Antibody Fv designs against a bacterial cupin

The target was a bacterial cupin, whose residues are written without a prefix: MATHFTVPHAHFTTGMSVYPVGEGAPMHKHNCDEQVTLLEGTGECEIGGVITPLAYLDSTYIPAGIFHCFRNMGTTPMRILWVYDTVRVTRTFAADGIEVEHLSPADLMGNALSQ

The starting Fv, with heavy (H:) and light (L:) chains each numbered sequentially, was: VH: QVQLQQSGADLVRPGASVKLSCTASGFSYTPSMIHWVKQRPEQGLEWIGRIITRSGVTKYAPKFQDKATLTADTSSNTAYLQLSSLTSEDTAVYYCGRDHSLQSWGQGTTLTVSS VL: DIVMTQSQKLMSTSVGDRVSITCKASQIVGFELAWYQQKPGQSPKPLIYLLDQRYTGVPDRFTGSGSGTDFTLTINNVQSDDLADYFCLQDVKYPYTFGAGTKLELK

The two are predicted to dock like this:
């Protein structure tokens, strides 16, 4: 589940996602830089083959073009806050290699299939 | 570096059950997910399933659904593969591997099922 | 299930050569393709993840490439230490599936 926040004249995109145990943000990359902060539960991030556990208020920086994912490997729901540094965000899923616009029907489909 | 240490070779009779173990050791990272893989020369590598160690949530390959049971004990950093109703088809080397892409593998456990 | 096919079971080469080992998926796996090296009596050693990313410690003469369903592991300047079995893995969809392997041997 993702919640997107839009502010007129903003120069960034932000929102929150909540993932059940065993799910998460699938392996993908995007056209922009991203910061992700864990707000609830626990999880892990995989960037460049390195897996880093995440706890409350841990934040990650993800450069544009770098494959990464977030996984809920805990026992309760995981909530993350994400901030992209641009207003037009595109995502490319590792599972199919197709670049799509963030929150488009194709993006929502790719996110669900990779879980 | 995290190491996966597997239980020793076992010789068992048909119809019995066996429980193989995989213990993670290392001071910097405890794997959140353990996979199990069966290897036979004529059938190659076959993925059995995986367990999320903290929650116990599992996924199995359909052909192993009624053969294998995965469990984990977080207090000892040990994952287990239980195989039931053993037949000669279960004679194989069994590996454990950690995390999404099987980034590290145990040394393997040779199981021989012989009457 | 996604079937991973390595059509070459055995490849003969010479030290210094360039070798290409192929792997074909029956369905799109995108970037979710990994390669492993296995020597007799040993467990598989991870080489490549996410199609073309080398794990730390893997020599840069090992390169992964491909797209969608067709993948290649290329070994440049083959060394005697590279004589092993090589397996691809798709990790896009459960059940994970492996190729049957390609054995690399010296002429």
């Amino acid at each position: 589940m993702a919640t997107h926040f839009t502010v007129p004249h903003a120069h960034f995109t932000t929102g929150m996602s909540v993932y059940p145990v065993g799910e998460g943000a699938p392996m993908h990359k995007h056209n922009c830089d991203e910061q992700v902060t864990l707000l609830e539960g626990t999880g892990e991030c995989e960037i460049g083959g390195v897996i880093t556990p995440l706890a409350y208020l841990d934040s990650t920086y993800i450069p544009a073009g770098i494959f990464h994912c977030f996984r809920n490997m805990g026992t309760t729901p995981m909530r993350i806050l994400w901030v992209y540094d641009t207003v037009r965000v595109t995502r490319t899923f590792a599972a199919d290699g197709i670049e799509v616009e963030h929150l488009s029907p194709a993006d929502l489909m790719g996110n669900a299939l990779s879980q | 570096q995290v190491q996966l240490q597997q239980s020793g070779a076992d010789l068992v009779r048909p119809g019995a059950s066996v429980k193989l173990s995989c213990t993670a050791s290392g001071f910097s990272y405890t794997p959140s997910m353990i996979h199990w893989v069966k290897q036979r020369p004529e059938q190659g590598l076959e993925w059995i399933g995986r367990i999320i160690t903290r929650s116990g949530v599992t996924k199995y390959a359909p052909k192993f659904q009624d053969k294998a049971t995965l469990t984990a004990d977080t207090s000892s950093n040990t994952a287990y593969l239980q195989l039931s109703s053993l037949t000669s088809e279960d004679t194989a080397v069994y590996y454990c591997g950690r995390d999404h892409s099987l980034q590290s593998w145990g040394q393997g456990t040779t199981l021989t099922v012989s009457s | 299930d996604i079937v991973m096919t390595q059509s070459q079971k055995l490849m003969s080469t010479s030290v210094g050569d360039r070798v290409s080992i192929t792997c074909k998926a029956s369905q799109i796996v995108g970037f979710e393709l990994a390669w492993y090296q296995q020597k007799p009596g040993q467990s598989p050693k991870p080489l490549i993840y996410l199609l073309d990313q080398r794990y730390t410690g893997v020599p840069d003469r090992f390169t992964g490439s491909g797209s969608g369903t067709d993948f290649t592991l290329t070994i440049n300047n083959v060394q005697s230490d590279d004589l092993a079995d090589y397996f691809c893995l798709q990790d896009v969809k459960y059940p994970y599936t492996f190729g049957a392997g390609t054995k690399l041997e010296l002429k």

All structures and binding effects here are model predictions, and experiments might show something different.

The first candidate combined L:I28Y and L:F31L in CDR-L1. L:Ile28 had rested against Asp96, while L:Phe31 had contacted Phe67, Ala94 and Gly97 and shared a backbone hydrogen bond with Ala94. The pair was computed to be strongly unfavorable, and the starting Fv remained the working design. No reliable binding pose emerged. A bulkier residue at L:28 or the missing ring at L:31 could have disturbed the loop's fit.

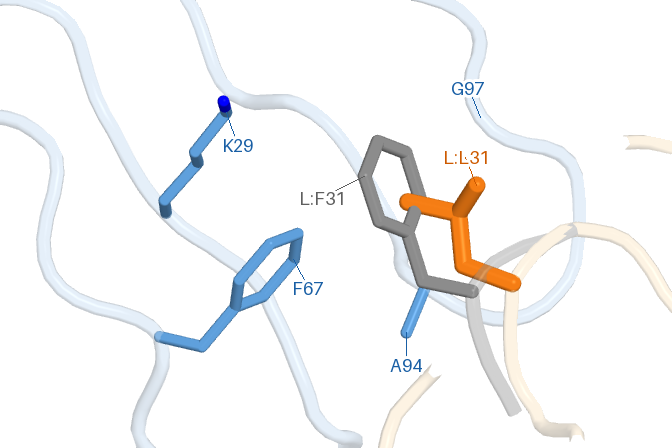
L:F31L near Lys29, Phe67, Ala94 and Gly97, with the old side chain in gray, the new one in orange and target residues in blue. These views use one predicted model apiece and draw its polar contacts as dashes; the description keeps to bonds found in a majority of the models.

Next came H:R54V in CDR-H2 with L:L50Y in CDR-L2. H:Arg54 had only grazed Thr42, Met73, Gly74 and Thr75, whereas L:Leu50 had sat against Met27 and Phe67. Together the edits were computed to be highly unfavorable and were dropped. The complex could not be modelled with confidence. Tyrosine may have been too large for the nonpolar spot that leucine occupied, although the heavy-chain edit could also have contributed.

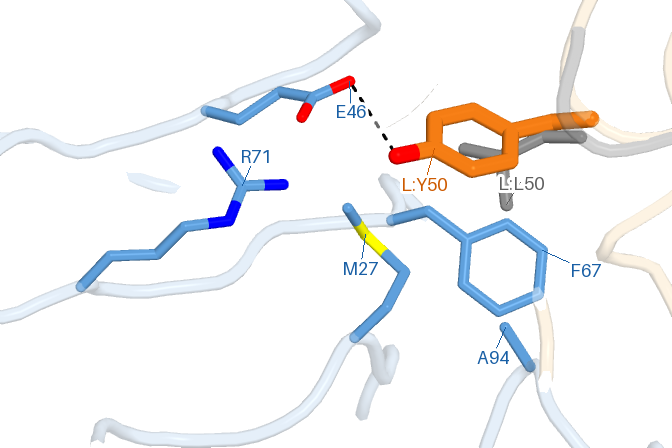
L:L50Y beside Met27, Glu46, Phe67, Arg71 and Ala94.

L:V29W and L:G30W placed adjacent tryptophans in CDR-L1. L:Val29 had lightly touched Ala94 and Ala95, and the backbone of L:Gly30 had hydrogen-bonded to that of Ala95. This candidate was computed to be unfavorable by a wide margin, and its placement on the target was uncertain. Backbone pairing needs a close approach, which such large rings could plausibly have blocked.

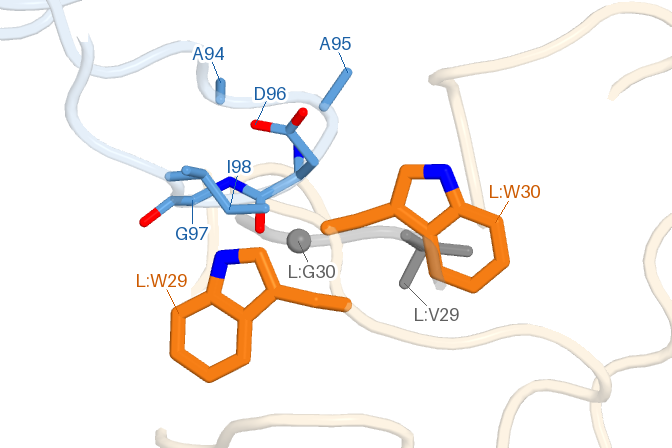
L:V29W and L:G30W overlaid on the working design's pose, near Ala94, Ala95, Asp96 and Gly97.

H:Y29F removed the hydroxyl from a CDR-H1 tyrosine that had leaned on Ile51. The edit was computed to be unfavorable and was not kept. It yielded no dependable pose. The original contacts did not explain this, since the tyrosine had shown no hydrogen bond to the target and phenylalanine would ordinarily suit an isoleucine neighbor.

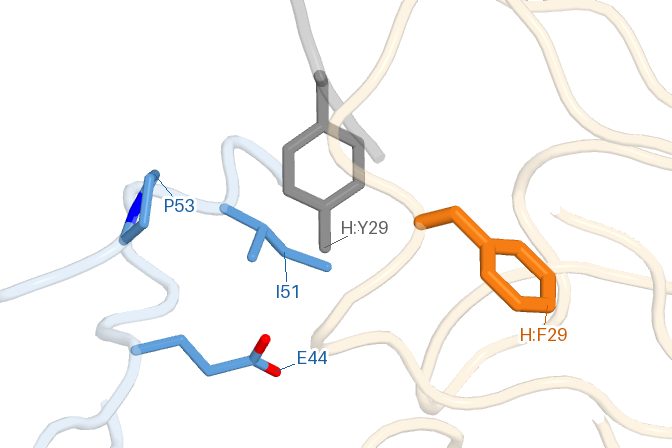
H:Y29F overlaid on the working design's pose, near Glu44, Ile51 and Pro53.

Another candidate paired H:S32R with L:G30F. H:Ser32, in CDR-H1, had hydrogen-bonded to Glu44 and touched Met73, and L:Gly30 had supplied the backbone bond to Ala95. The computed effect was strongly unfavorable, leaving the working design unchanged. Again the binding mode was unresolved. Arginine might in principle pair with Glu44, but both edits added considerable bulk, and the result fitted the idea that L:30 had little room for a ring.

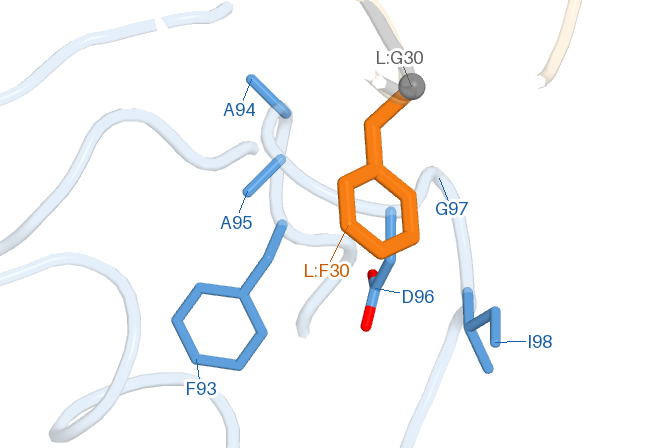
L:G30F overlaid on the working design's pose, beside the target stretch from Phe93 to Ile98.

H:D99Y replaced a CDR-H3 aspartate that had touched Ile51 and lain close to the like-charged Glu44. It was computed to be about neutral and was not adopted. H:Tyr99 kept the Ile51 contact without the repulsion, while H:Pro31 reached Met73 and H:Ile52 reached Gly22. However, H:Tyr29 left Ile51, and H:Ser32 lost both Glu44 and Met73. The gains and losses may have cancelled.

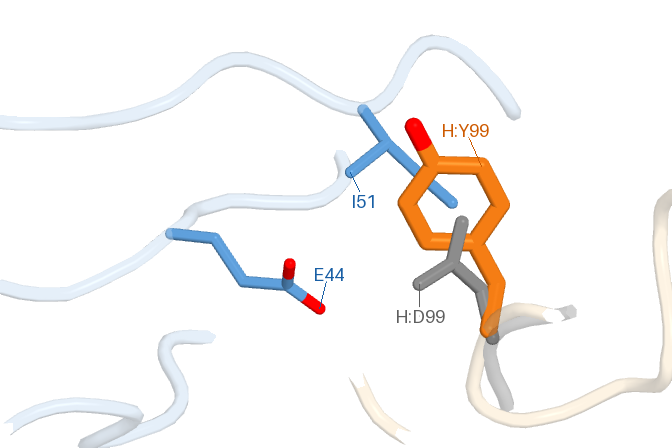
H:D99Y with Glu44 and Ile51.

L:E32L changed a CDR-L1 glutamate that had lain against Ala94. This edit was computed to be favorable, and the candidate became the working design. L:Leu32 contacted Ala95 as well as Ala94. These alanines offer small nonpolar surfaces and no side-chain partner for a carboxylate, so leucine probably covered them without the cost of pulling a charge out of water.

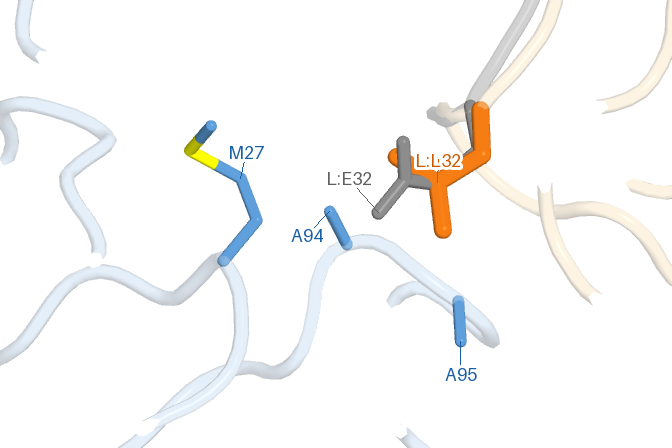
L:E32L with Met27, Ala94 and Ala95.

On that background, L:L32Y was tried with L:Y49Q. L:Leu32 had covered Ala94 and Ala95, and the framework residue L:Tyr49 had lain against Gly48 and Gly49, hydrogen-bonding to their backbone. The combination was computed to be very unfavorable and was discarded. No trustworthy pose was found. Glycines expose a flat stretch of backbone that suits a ring, which glutamine lacks, and tyrosine may also have crowded L:32.

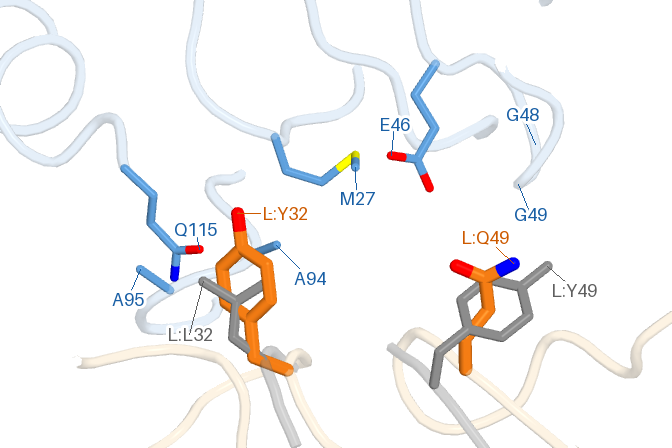
L:L32Y and L:Y49Q near Met27, Gly48, Gly49, Ala94 and Ala95.

H:S32Q and H:R54L altered the serine that had bonded to Glu44 and touched Met73, and the arginine that had skimmed the area around Thr75. The pair was computed to be favorable, and both edits entered the working design. H:Gln32 lost the hydrogen bond and only brushed Met73, but H:Leu54 settled against Thr75. H:Thr30 gained Pro53, H:Pro31 gained Met73 and H:Ile52 gained Gly22, while H:Met33 lost Met73. The benefit may have come from a broader nonpolar fit across both loops, though neither edit could be credited alone.

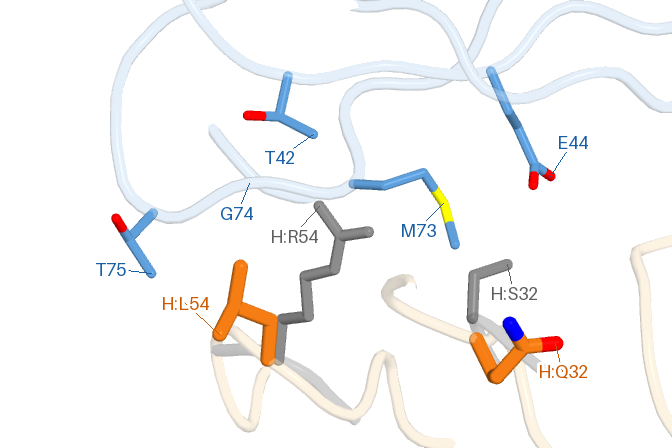
H:R54L and H:S32Q with Thr42, Glu44, Met73, Gly74 and Thr75.

The following candidate carried H:D99S and L:Y96R. H:Asp99 had still been touching Ile51 near Glu44, and L:Tyr96, in CDR-L3, had made no lasting target contact. These edits were computed to be favorable and were carried forward together. H:Ser99 made only slight contact with Ile51, H:Gln103 now met that residue, and L:Arg96 had no stable target partner. Relief of charge repulsion may have helped, but tyrosine at H:99 had also removed the charge with no net gain. Serine's small size or an indirect effect of L:Arg96 could have made the difference.

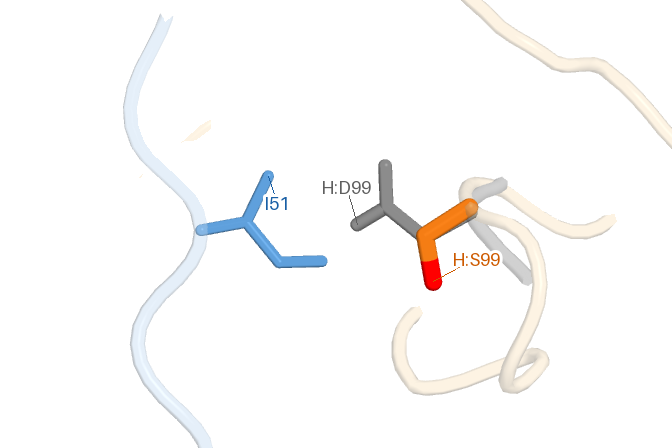
H:D99S beside Ile51.

H:Q32S restored the original serine, alongside H:I52M in CDR-H2. H:Gln32 had been at the fringe of Met73, and H:Ile52 had contacted Gly22 and Met73. The computed outcome was unfavorable, so glutamine and isoleucine stayed. Both new residues kept the same partners, and the serine did not recover its bond to Glu44. The contacts offered no clear explanation, although flexible methionine may have fitted less snugly than branched isoleucine.

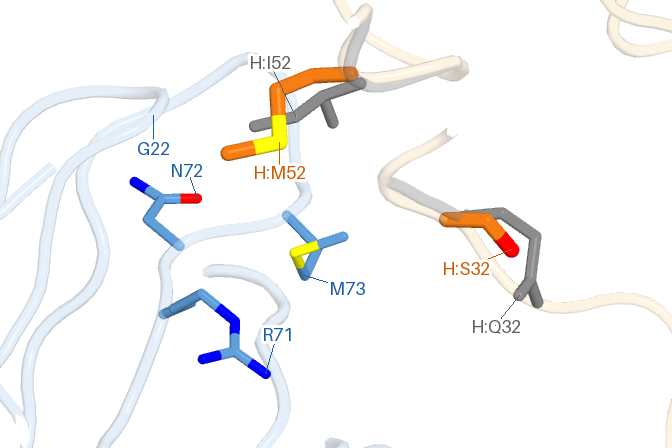
H:I52M and H:Q32S with Gly22, Arg71, Asn72 and Met73.

L:Y49F was then combined with L:D91Y. In the working design, L:Tyr49 had hydrogen-bonded to the Gly48 backbone and rested on Gly49, while L:Asp91 in CDR-L3 had no persistent target contact. The candidate was computed to be roughly neutral and was set aside. L:Phe49 gave up the hydrogen bond but lay against both glycines, and L:Tyr91 found no steady partner. The ring therefore seemed to matter more than its hydroxyl.

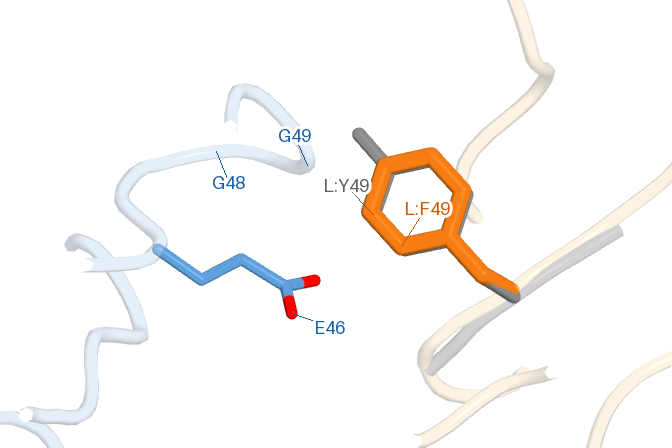
L:Y49F with Glu46, Gly48 and Gly49.

A related candidate joined L:Y49F to H:L54K, changing the same tyrosine at the glycine loop and the leucine that had contacted Thr75. Predicted binding was essentially unchanged, and neither edit was retained. L:Phe49 again covered both glycines, H:Lys54 only grazed Met73 and Thr75, and H:Gln103 gained a hydrogen bond to the Gly49 backbone. Unless opposing effects cancelled, H:54 tolerated a positive charge, which argued against charge removal alone as the reason for the earlier gain involving H:R54L.

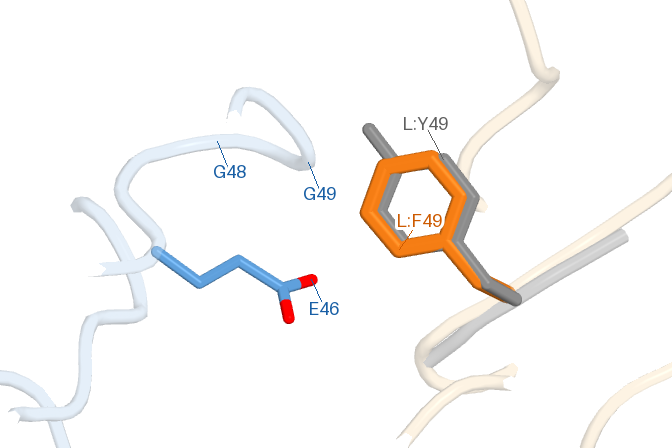
L:Y49F, from the candidate with H:L54K, near Glu46, Gly48 and Gly49.

L:F31L and L:L32I changed neighbors in CDR-L1. L:Phe31 had contacted Phe67, Ala94 and Gly97, and L:Leu32 had by then reached Met27 as well as Ala94 and Ala95. This pair was computed to be unfavorable and was left out. L:Leu31 kept Phe67 and Ala94, including the backbone bond, but lost Gly97, and L:Ile32 lost Met27. L:Ile28 also left Asp96, and the bond from L:Gly30 to Ala95 disappeared. H:Pro31 gained Thr42, and H:Ser101 and H:Gln103 formed hydrogen bonds to Glu46 and the Gly49 backbone, respectively. These additions apparently could not offset a looser CDR-L1.

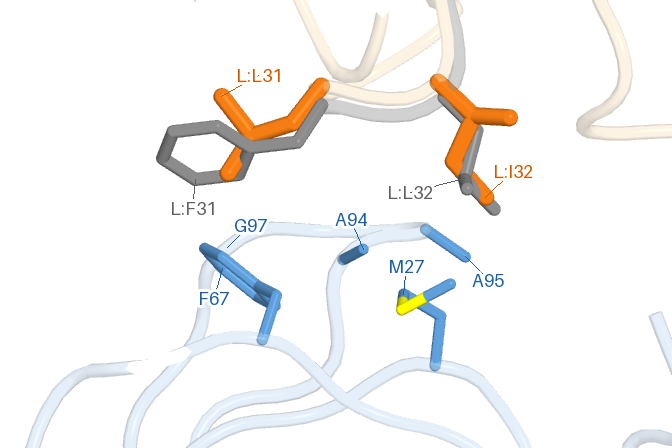
L:F31L and L:L32I with Met27, Phe67, Ala94, Ala95 and Gly97.

H:Q32Y and L:L50F introduced rings where glutamine had brushed Met73 and leucine had contacted Met27 and Phe67. They were computed to be strongly unfavorable, and the working design stood. Both new residues kept those contacts, and only the one between H:Gln103 and Ile51 was lost, which hardly explained so large an effect. Since the candidate with tyrosine at L:50 had also fared poorly, that site may disfavor aromatics, but neither ring was tested alone.

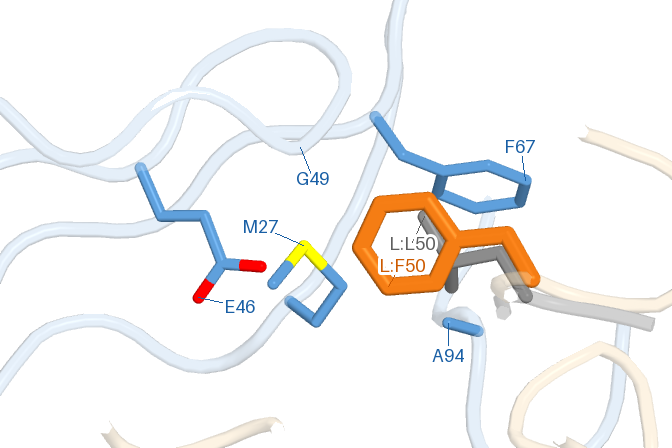
L:L50F with Met27, Glu46, Gly49, Phe67 and Ala94.

H:S55D and L:F31D each introduced an aspartate. H:Ser55, in CDR-H2, had lightly touched Val21, Gly74 and Thr75, while L:Phe31 had sat among Phe67, Ala94 and Gly97. A large unfavorable effect was computed, and the edits were not kept. The candidate had no credible pose. Replacing the ring with a carboxylate in nonpolar surroundings was a likely cause, though the charge at H:55 may have added to it.

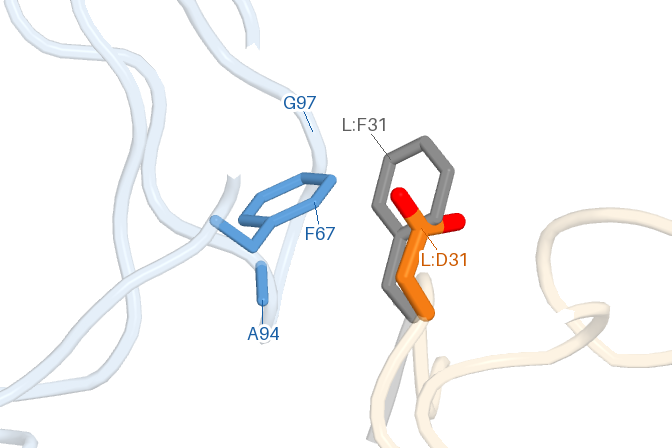
L:F31D with Phe67, Ala94 and Gly97.

The best design overall carried H:S32Q, H:R54L, H:D99S, L:E32L and L:Y96R. It had a confidently modelled interface and was computed to be much more favorable than the start. Its sequence was: VH: QVQLQQSGADLVRPGASVKLSCTASGFSYTPQMIHWVKQRPEQGLEWIGRIITLSGVTKYAPKFQDKATLTADTSSNTAYLQLSSLTSEDTAVYYCGRSHSLQSWGQGTTLTVSS VL: DIVMTQSQKLMSTSVGDRVSITCKASQIVGFLLAWYQQKPGQSPKPLIYLLDQRYTGVPDRFTGSGSGTDFTLTINNVQSDDLADYFCLQDVKYPRTFGAGTKLELK

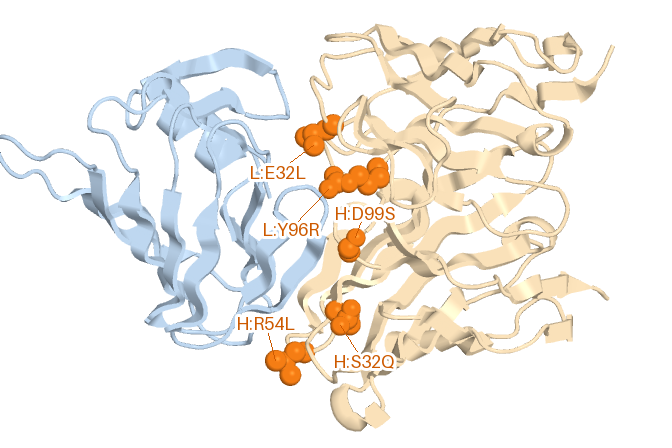
The final complex, with the target in pale blue, the binder in pale orange and side chains that differ from the start as orange spheres.

The predictions favored a close, largely nonpolar fit of CDR-L1 against the target from Ala94 to Gly97. This meant L:Ile28 against Asp96, glycine at L:30 for backbone pairing with Ala95, phenylalanine at L:31 against Phe67, Ala94 and Gly97, and leucine at L:32 against Met27 and the alanines. L:E32L was the only gain traced to a single edit. Nearby, the predictions favored leucine at L:50 against Met27 and Phe67, and a ring, either tyrosine or phenylalanine, at L:49 over Gly48 and Gly49.

On the heavy chain, the favored arrangement placed H:Thr30 at Pro53, H:Pro31 and H:Ile52 at Met73, H:Leu54 at Thr75 and H:Gln103 at Ile51, with a small neutral residue at H:99. H:Met33 met Arg71 and H:His100 hydrogen-bonded to Glu46, although neither position was varied. The predictions argued against removing the hydroxyl of H:Tyr29. On the less certain evidence of paired edits, they also argued against large rings at L:28 to L:30, L:32 or L:50, and against giving up the rings at L:31 or L:49.